# Side-chain swaps in a minibinder against an Acetobacter N-acetyltransferase

Our target was an N-acetyltransferase from Acetobacter.

Target sequence: MSEIPSLETERLLLHAPCRKDFEEFTVMRADPIVARYTSRQPEDGNATWRRLLHYRGLWGIMGFGFWMVREKQTGQFAGTIGFNEAHRGVTPSMDGISEAGWVLASWCHGKGFATEGVKAACVWLDSETPYRRSVCIIAPQNKASVRVAEKNGFTLFTKTTFMKEEVLMFARQAAEP

Starting minibinder: MIRELTEEEIAEARRLYGRIRAALARIRRNPSGREERRLRREIRRLLAELARVSGKEPYDPFR

Computed backbone of the complex, before any changes:
């Protein structure tokens, strides 16, 4: 079994999804501040449990996945950052491309944590995997996430419809070695 | 449909989240089994309140 890498930034630890993360992950996913731009509704514990297993399982299938994010100084749960394989059925298609995602707990907002953590995740993807492109989709109202994407080299590609809502599609190309 | 939260709803959500985080911190200090079960029941109640801030009916975490 391959070990899931840990990444360290100035303020953050990105580590493998573990059973110990379940309670804090559930609390974050239940927060309507967080949920309004992700699942549209606060999640219950069953849905979050399935998400934790999914995030861990990606590593075994794809060789990349999601990390749980913690603030180094305090050990506090800060959110999730990582990559999935896109299979959303949107037009234009992004199916089969690495899809970046990040959700930070509300206590983290305004601290630059998402930008810092996404940068580390993208550096890892570029150096440790063969994936040369990644995409993300972001609700246009989620200005904070748009800024995080832009600061990490994602460029607006187009607009599309996902689940009857307009979303912005961004793409990023790995830096040449 | 994405719903924007009011300033009051955001403030309430932050307060509830803070209470839940405090209860989780107490659990990490290894309370008795009885105290831990009490704290987890309180967390479930607070989670239902937190979810309801968006105007949704609370789900019953004991079902």
């Amino acid at each position: 079994m391959s070990e899931i890498p840990s990444l360290e930034t100035e303020r953050l630890l990105l580590h493998a999804p573990c059973r110990k993360d379940f309670e804090e992950f559930t609390v974050m996913r239940a927060d309507p501040i967080v949920a309004r731009y992700t699942s549209r509704q606060p999640e219950d514990g069953n849905a979050t449990w399935r998400r934790l297993l999914h995030y861990r399982g990606l590593w075994g299938i794809m060789g990349f996945g999601f990390w749980m994010v913690r603030e180094k100084q305090t050990g506090q749960f800060a959110g999730t950052i990582g990559f999935n394989e896109a299979h959303r059925g949107v037009t234009p298609s992004m199916d089969g491309i690495s899809e970046a995602g990040w959700v930070l707990a509300s206590w983290c907002h305004g601290k630059g944590f998402a930008t810092e953590g996404v940068k580390a995740a993208c550096v890892w993807l570029d150096s440790e995997t063969p994936y040369r492109r990644s995409v993300c989709i972001i609700a246009p109202q989620n200005k904070a996430s748009v800024r995080v994407a832009e600061k990490n080299g994602f460029t607006l590609f187009t607009k599309t419809t996902f689940m009857k809502e307009e979303v912005l599609m961004f793409a990023r190309q790995a830096a040449e070695p | 449909m994405i719903r924007e939260l009011t300033e009051e709803e955001i403030a309430e959500a932050r307060r509830l989240y803070g209470r839940i985080r405090a209860a989780l911190a107490r659990i990490r200090r290894n309370p008795s089994g009885r105290e831990e079960r009490r704290l987890r029941r309180e967390i479930r109640r607070l989670l239902a309140e937190l979810a309801r801030v968006s105007g949704k009916e609370p789900y019953d975490p004991f079902r």

Nothing here was measured: every structure and every outcome was a model's prediction.

## Trial 1

We began at the binder's N-terminal loop, with methionine 1 to histidine and glutamate 4 to phenylalanine. The backbone of Met1 had hydrogen-bonded to target Glu165, while Glu4 had only grazed target Arg36, Tyr37 and Gln141.

The pair ranked worse than the start and was dropped. The model could not place this binder reliably, and neither swap could be blamed alone.

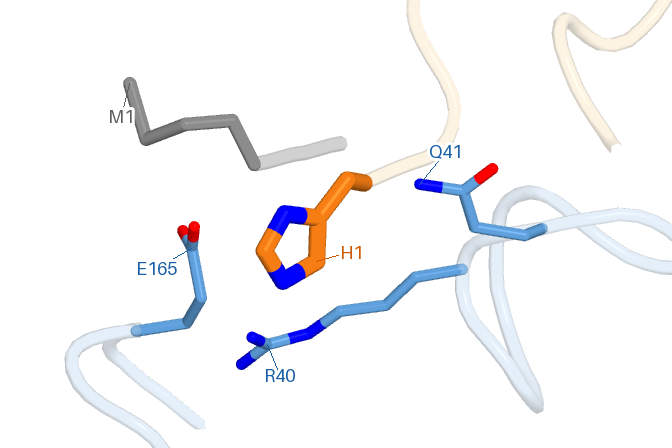
Methionine 1 to histidine, laid onto the earlier pose near target Arg40, Gln41 and Glu165, with the old side chain gray, the new one orange and target residues blue. Throughout, dashed lines are the polar contacts of just the one model drawn; the discussion ignores those that don't recur across predictions.

## Trial 2

Next came serine 54 to threonine, in the binder's second helix, where the serine had rested against target Pro32.

This ranked far worse, with no dependable binding mode, so we kept the serine. Threonine adds just a methyl group, which suggested that this pose left little room beside the proline.

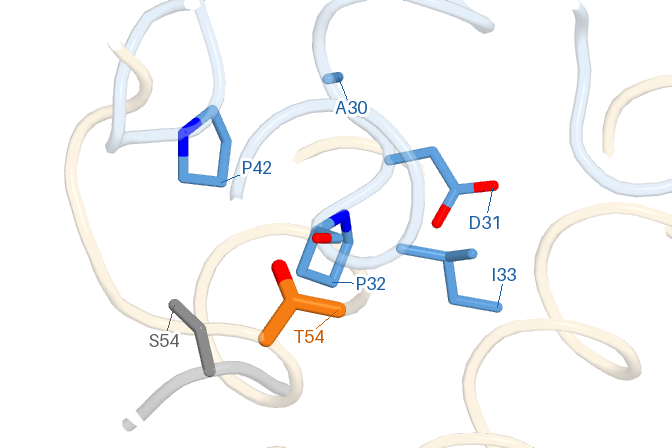
Serine 54 to threonine, laid onto the earlier pose around target Pro32.

## Trial 3

Two loop swaps came together: leucine 5 to tryptophan and lysine 56 to serine. Leu5 had nestled against Pro32, Ile33 and Arg36 on a target helix, and Lys56 had leaned on target Gln41.

The variant ranked far below the start, and its placement was uncertain. Tryptophan may have been too bulky for the leucine's spot, though losing the lysine could also have mattered.

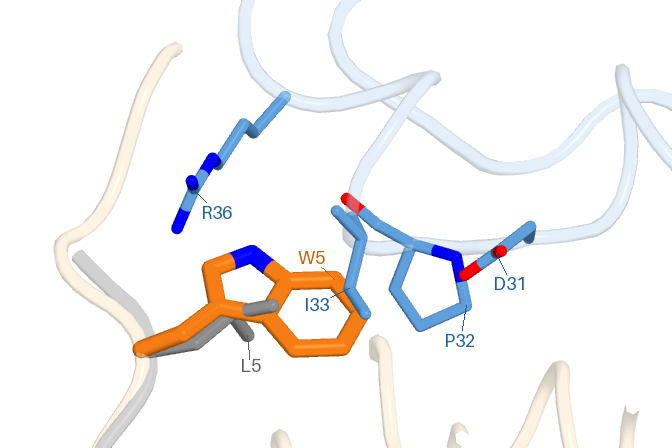
Leucine 5 to tryptophan, overlaid on the earlier pose with target Asp31, Pro32, Ile33 and Arg36.

## Trial 4

What about leucine 5 to tyrosine, on its own? The leucine's contacts were again target Pro32, Ile33 and Arg36.

It ranked far lower, and no convincing complex emerged. So a swap at this position was enough to do the damage, perhaps because a rigid ring fitted poorly where leucine had sat.

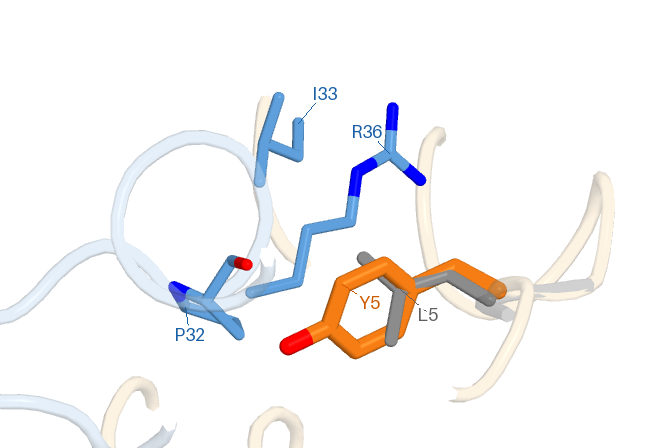
Leucine 5 to tyrosine, overlaid on the earlier pose with target Pro32, Ile33 and Arg36.

## Trial 5

Here we had leucine 5 to glutamine and leucine 50 to arginine. Both leucines had touched target Pro32, with Leu50, in the second helix, also covering target Ala30 and Asp31.

The result ranked far worse, without a trustworthy pose. Long polar side chains may have disrupted the packing around the proline, but we could not separate their effects.

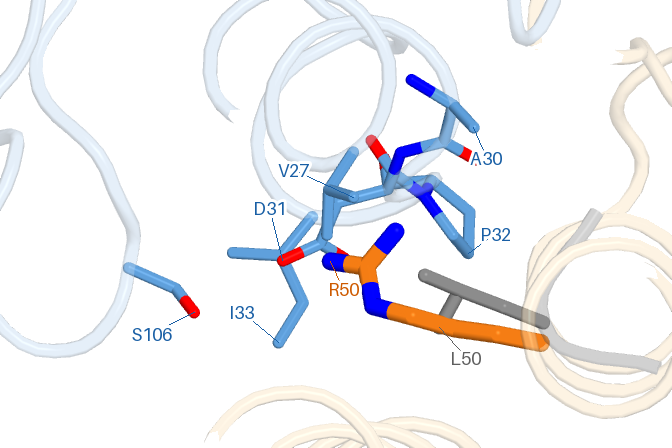
Leucine 50 to arginine, set on the earlier pose near target Ala30, Asp31 and Pro32.

## Trial 6

Over in the first helix, the swap was tyrosine 17 to leucine. The ring had lain against a hydrophobic target patch of Val27, Met28, Ala105 and Trp107.

Leucine ranked lower, and the model was unsure where the binder sat. Being hydrophobic was apparently not enough; this pose probably needed the ring's reach.

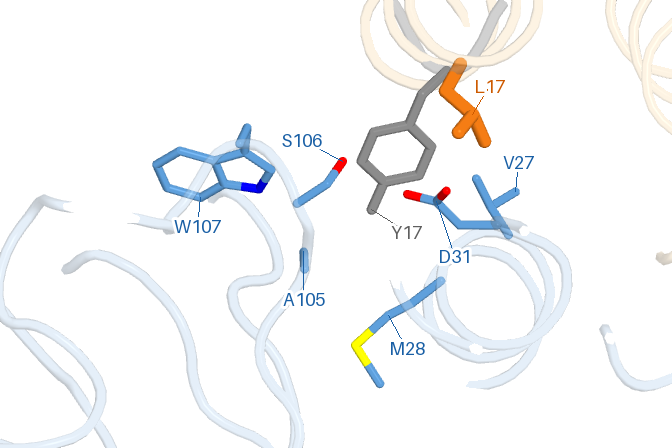
Tyrosine 17 to leucine, beside target Val27, Met28, Ala105 and Trp107.

## Trial 7

Facing that same patch, we then had tyrosine 17 to glycine.

This also ranked worse, leaving the start as the best design so far. There was no reliable pose to inspect, but the result again fitted a need for the ring in this arrangement.

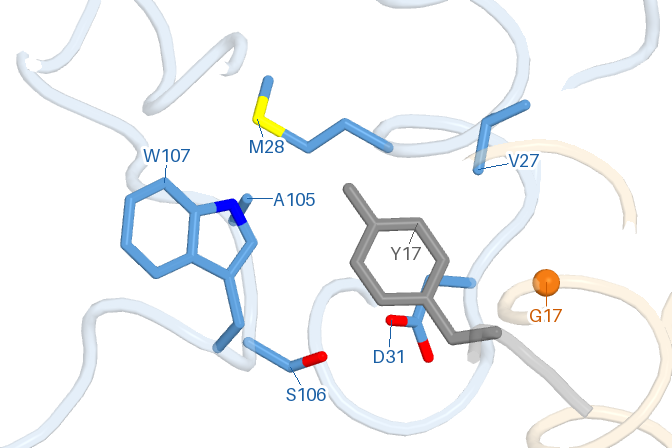
Tyrosine 17 to glycine, beside target Val27, Met28, Ala105 and Trp107.

## Trial 8

This trial made a swap in each helix: arginine 21 to glycine and leucine 50 to serine. Arg21 had hydrogen-bonded to target Gln76 and lain against Trp107, while Leu50 had covered target Ala30, Asp31 and Pro32.

The pair ranked far better and became the best design so far. Yet Gly21 only brushed Gln76, and Ser50 had no lasting contact. Instead, the whole binder shifted. Its Tyr17 gained target Ala30 and Pro32, and its Gly18 backbone hydrogen-bonded to Gln76. Meanwhile binder Met1, Ile2 and Leu5 let go of target Glu165, Tyr37 and Ile33, respectively. Smaller side chains plausibly allowed a better seating, although the credit belonged to the pair.

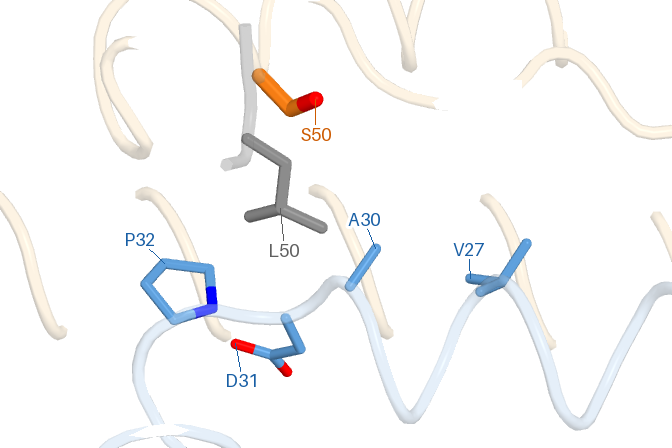
Leucine 50 to serine, with target Val27, Ala30, Asp31 and Pro32.

## Trial 9

On that new background came arginine 29 to alanine. This first-helix arginine had hydrogen-bonded to the backbone of target Thr74.

The ranking hardly moved, and Arg29 stayed. Alanine made no persistent contact, so the hydrogen bond seemed dispensable.

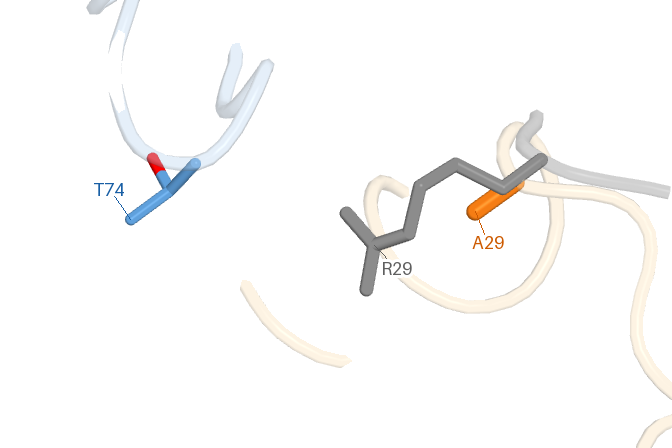
Arginine 29 to alanine, near target Thr74.

## Trial 10

Then came glycine 21 to alanine, where the glycine had been skimming target Gln76.

The two ranked about level, and we kept glycine. Alanine merely grazed target Gln76 and Trp107, probably too lightly to matter. Elsewhere, binder Phe62 picked up target Glu23, while binder Tyr59 left target Phe22.

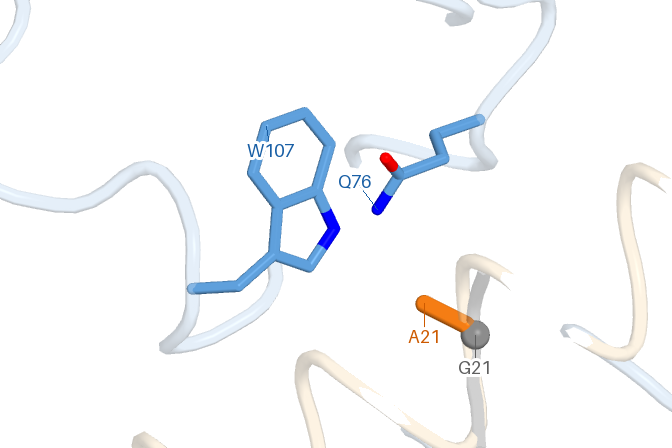
Glycine 21 to alanine, with target Gln76 and Trp107.

## Trial 11

Alanine 22 to isoleucine was paired with tyrosine 59 to glutamine. Ala22, in the first helix, had scarcely reached target Gln76; Tyr59, in the tail, had rested on target Phe22, Thr26 and Gly45.

This ranked about the same and was not kept. Ile22 remained peripheral, and Gln59 hydrogen-bonded to the Gly45 backbone. Binder Ile2, Pro61 and Phe62 gained contacts, while binder Arg28 eased away from target Lys20. Gains and losses may simply have cancelled.

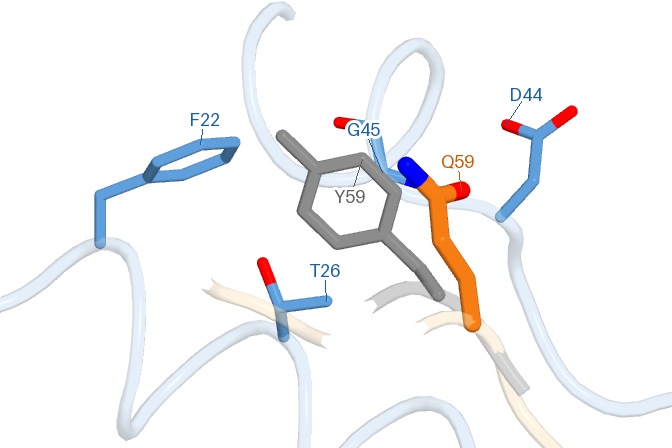
Tyrosine 59 to glutamine, among target Phe22, Thr26, Asp44 and Gly45.

## Trial 12

Back in the N-terminal loop, we had isoleucine 2 to tryptophan. The isoleucine had sat against target Arg36 and Arg40.

The rank was essentially unchanged, so isoleucine remained. Tryptophan spread across target Pro32, Arg40, Gln41 and Pro42, but left Arg36, and binder Arg28 stopped pressing on target Lys20. There seemed to be room for a ring, with no net reward.

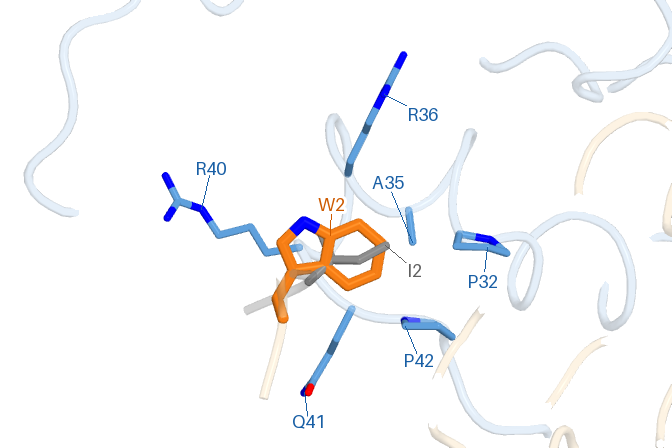
Isoleucine 2 to tryptophan, with target Pro32, Arg36, Arg40, Gln41 and Pro42.

## Trial 13

And isoleucine 2 to tyrosine, beside those same target arginines?

It too ranked alongside the best design so far and was set aside. Tyrosine touched target Pro32, Arg36, Arg40, Gln41 and Pro42, with a backbone-to-backbone hydrogen bond to Arg40, while binder Tyr59 lost target Phe22. Position 2 appeared tolerant of large side chains.

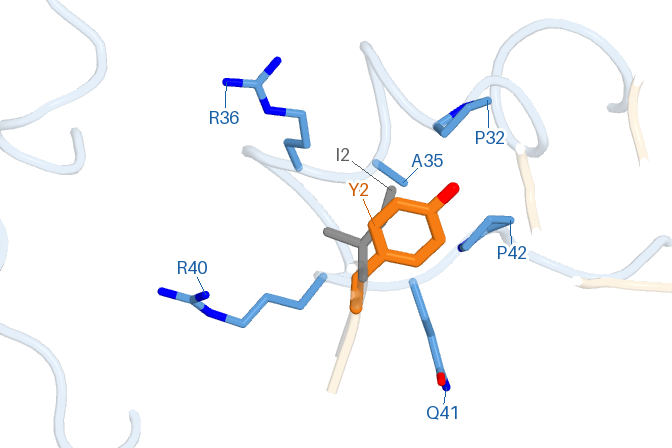
Isoleucine 2 to tyrosine, with target Pro32, Arg36, Arg40, Gln41 and Pro42.

## Trial 14

The next swap was tyrosine 17 to lysine. In the shifted pose, the ring had lain over target Val27, Ala30, Asp31 and Pro32.

Lysine ranked roughly equal, and tyrosine stayed. Lys17 held on to Val27 and formed a salt bridge with Asp31. Binder Pro61 also reached Val27, but binder Leu5 lost Pro32, and binder Ile10 and Ala13 lost target Ile33. The charge pairing may have offset the lost packing, something leucine and glycine could not have offered in the earlier pose.

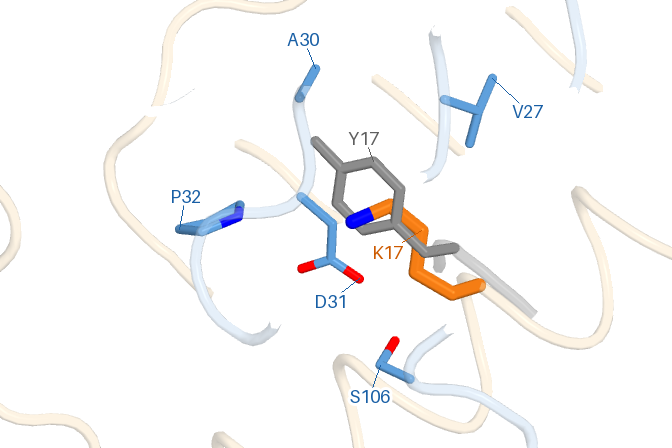
Tyrosine 17 to lysine, facing target Val27, Ala30, Asp31 and Pro32.

## Trial 15

Farther along the first helix came arginine 28 to tryptophan. The arginine had formed salt bridges with target Asp21 and Glu24 and hydrogen-bonded to the backbone of target Lys20. It had also pressed close to the target's positively charged Lys20 and Arg70.

Tryptophan ranked far worse and was discarded. It still lay against Lys20 and Arg70, but the salt bridges and hydrogen bond were gone. Those apparently outweighed any repulsion between like charges.

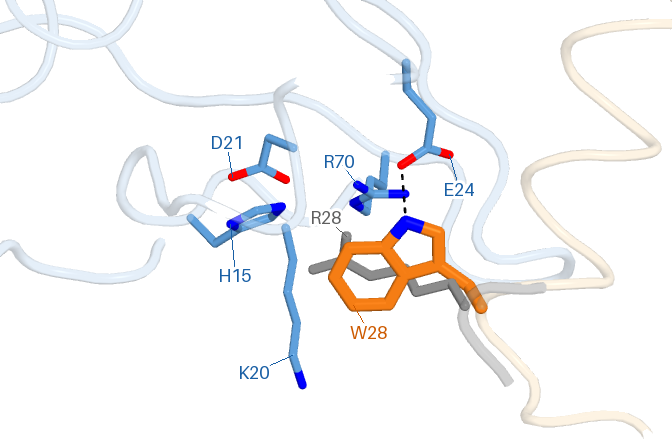
Arginine 28 to tryptophan, among target Lys20, Asp21, Glu24 and Arg70.

## Trial 16

In the loop after the second helix, we had lysine 56 to tyrosine. The lysine had leaned on target Pro42.

This ranked higher and became the best design so far. Tyr56 reached both Pro32 and Pro42 of the target, and aromatic rings pack well against proline, a likely reason for the gain. Binder Tyr59 and Pro61 also settled onto target Val27, although binder Leu5, Tyr17 and Ile20 lost target Pro32, Ala30 and Val27, respectively.

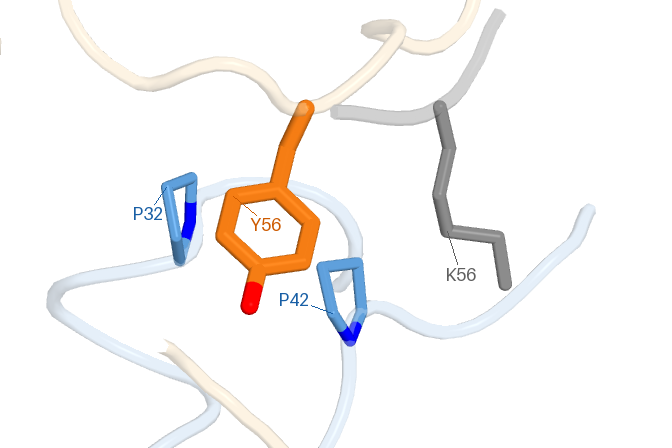
Lysine 56 to tyrosine, with target Pro32 and Pro42.

## Trial 17

Serine 54 to threonine then came up again. In this background, the serine had only faint contact with target Pro32.

This time it ranked better, and we kept it. Thr54 sat against the proline. Presumably the methyl group that had been unwelcome in the starting pose now had a gap to fill.

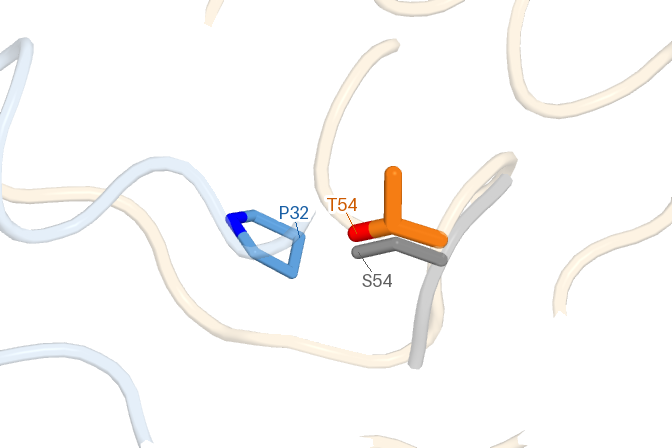
Serine 54 to threonine, beside target Pro32.

## The overall best design

The best design carried four swaps: arginine 21 to glycine, leucine 50 to serine, serine 54 to threonine and lysine 56 to tyrosine. It ranked far higher than the start, with a confidently predicted interface.

Final sequence: MIRELTEEEIAEARRLYGRIGAALARIRRNPSGREERRLRREIRRLLAESARVTGYEPYDPFR

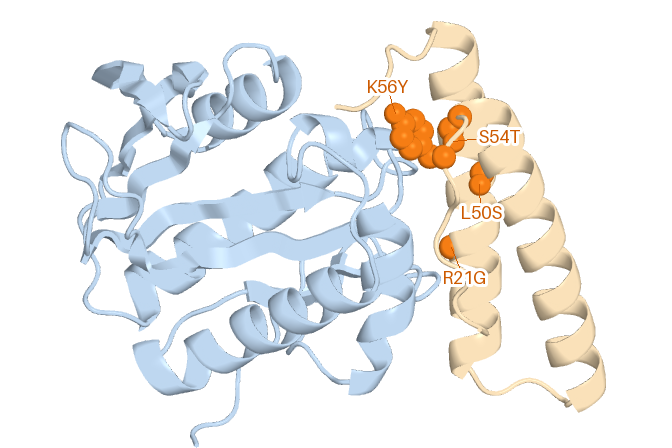
The whole final complex, with the target pale blue, the binder pale orange and side chains that differ from the start as orange spheres.

## What this target wanted

So what did the predictions favor? At binder position 28, they favored arginine, pairing with target Asp21 and Glu24. Around target Pro32 they favored close packing, from threonine at 54 and from an aromatic ring at 56 that also reached Pro42. And they favored small residues at 21 and 50, taken together.

Binder Tyr17 covered target Val27 and Asp31, though lysine served about as well after the shift. Binder Ile10 and Ala13 met target Ile33, while binder Arg14 and Gly18 hydrogen-bonded to target Ser106 and Gln76, respectively, but none of these was varied. Positions 2, 22, 29 and 59 tolerated the swaps tried.

The predictions argued against trading Arg28's charge for bulk and, in the starting pose, against replacing Leu5 or shrinking Tyr17. They also warned against judging a side chain apart from its setting: the same threonine at 54 ranked far worse in one background and better in another.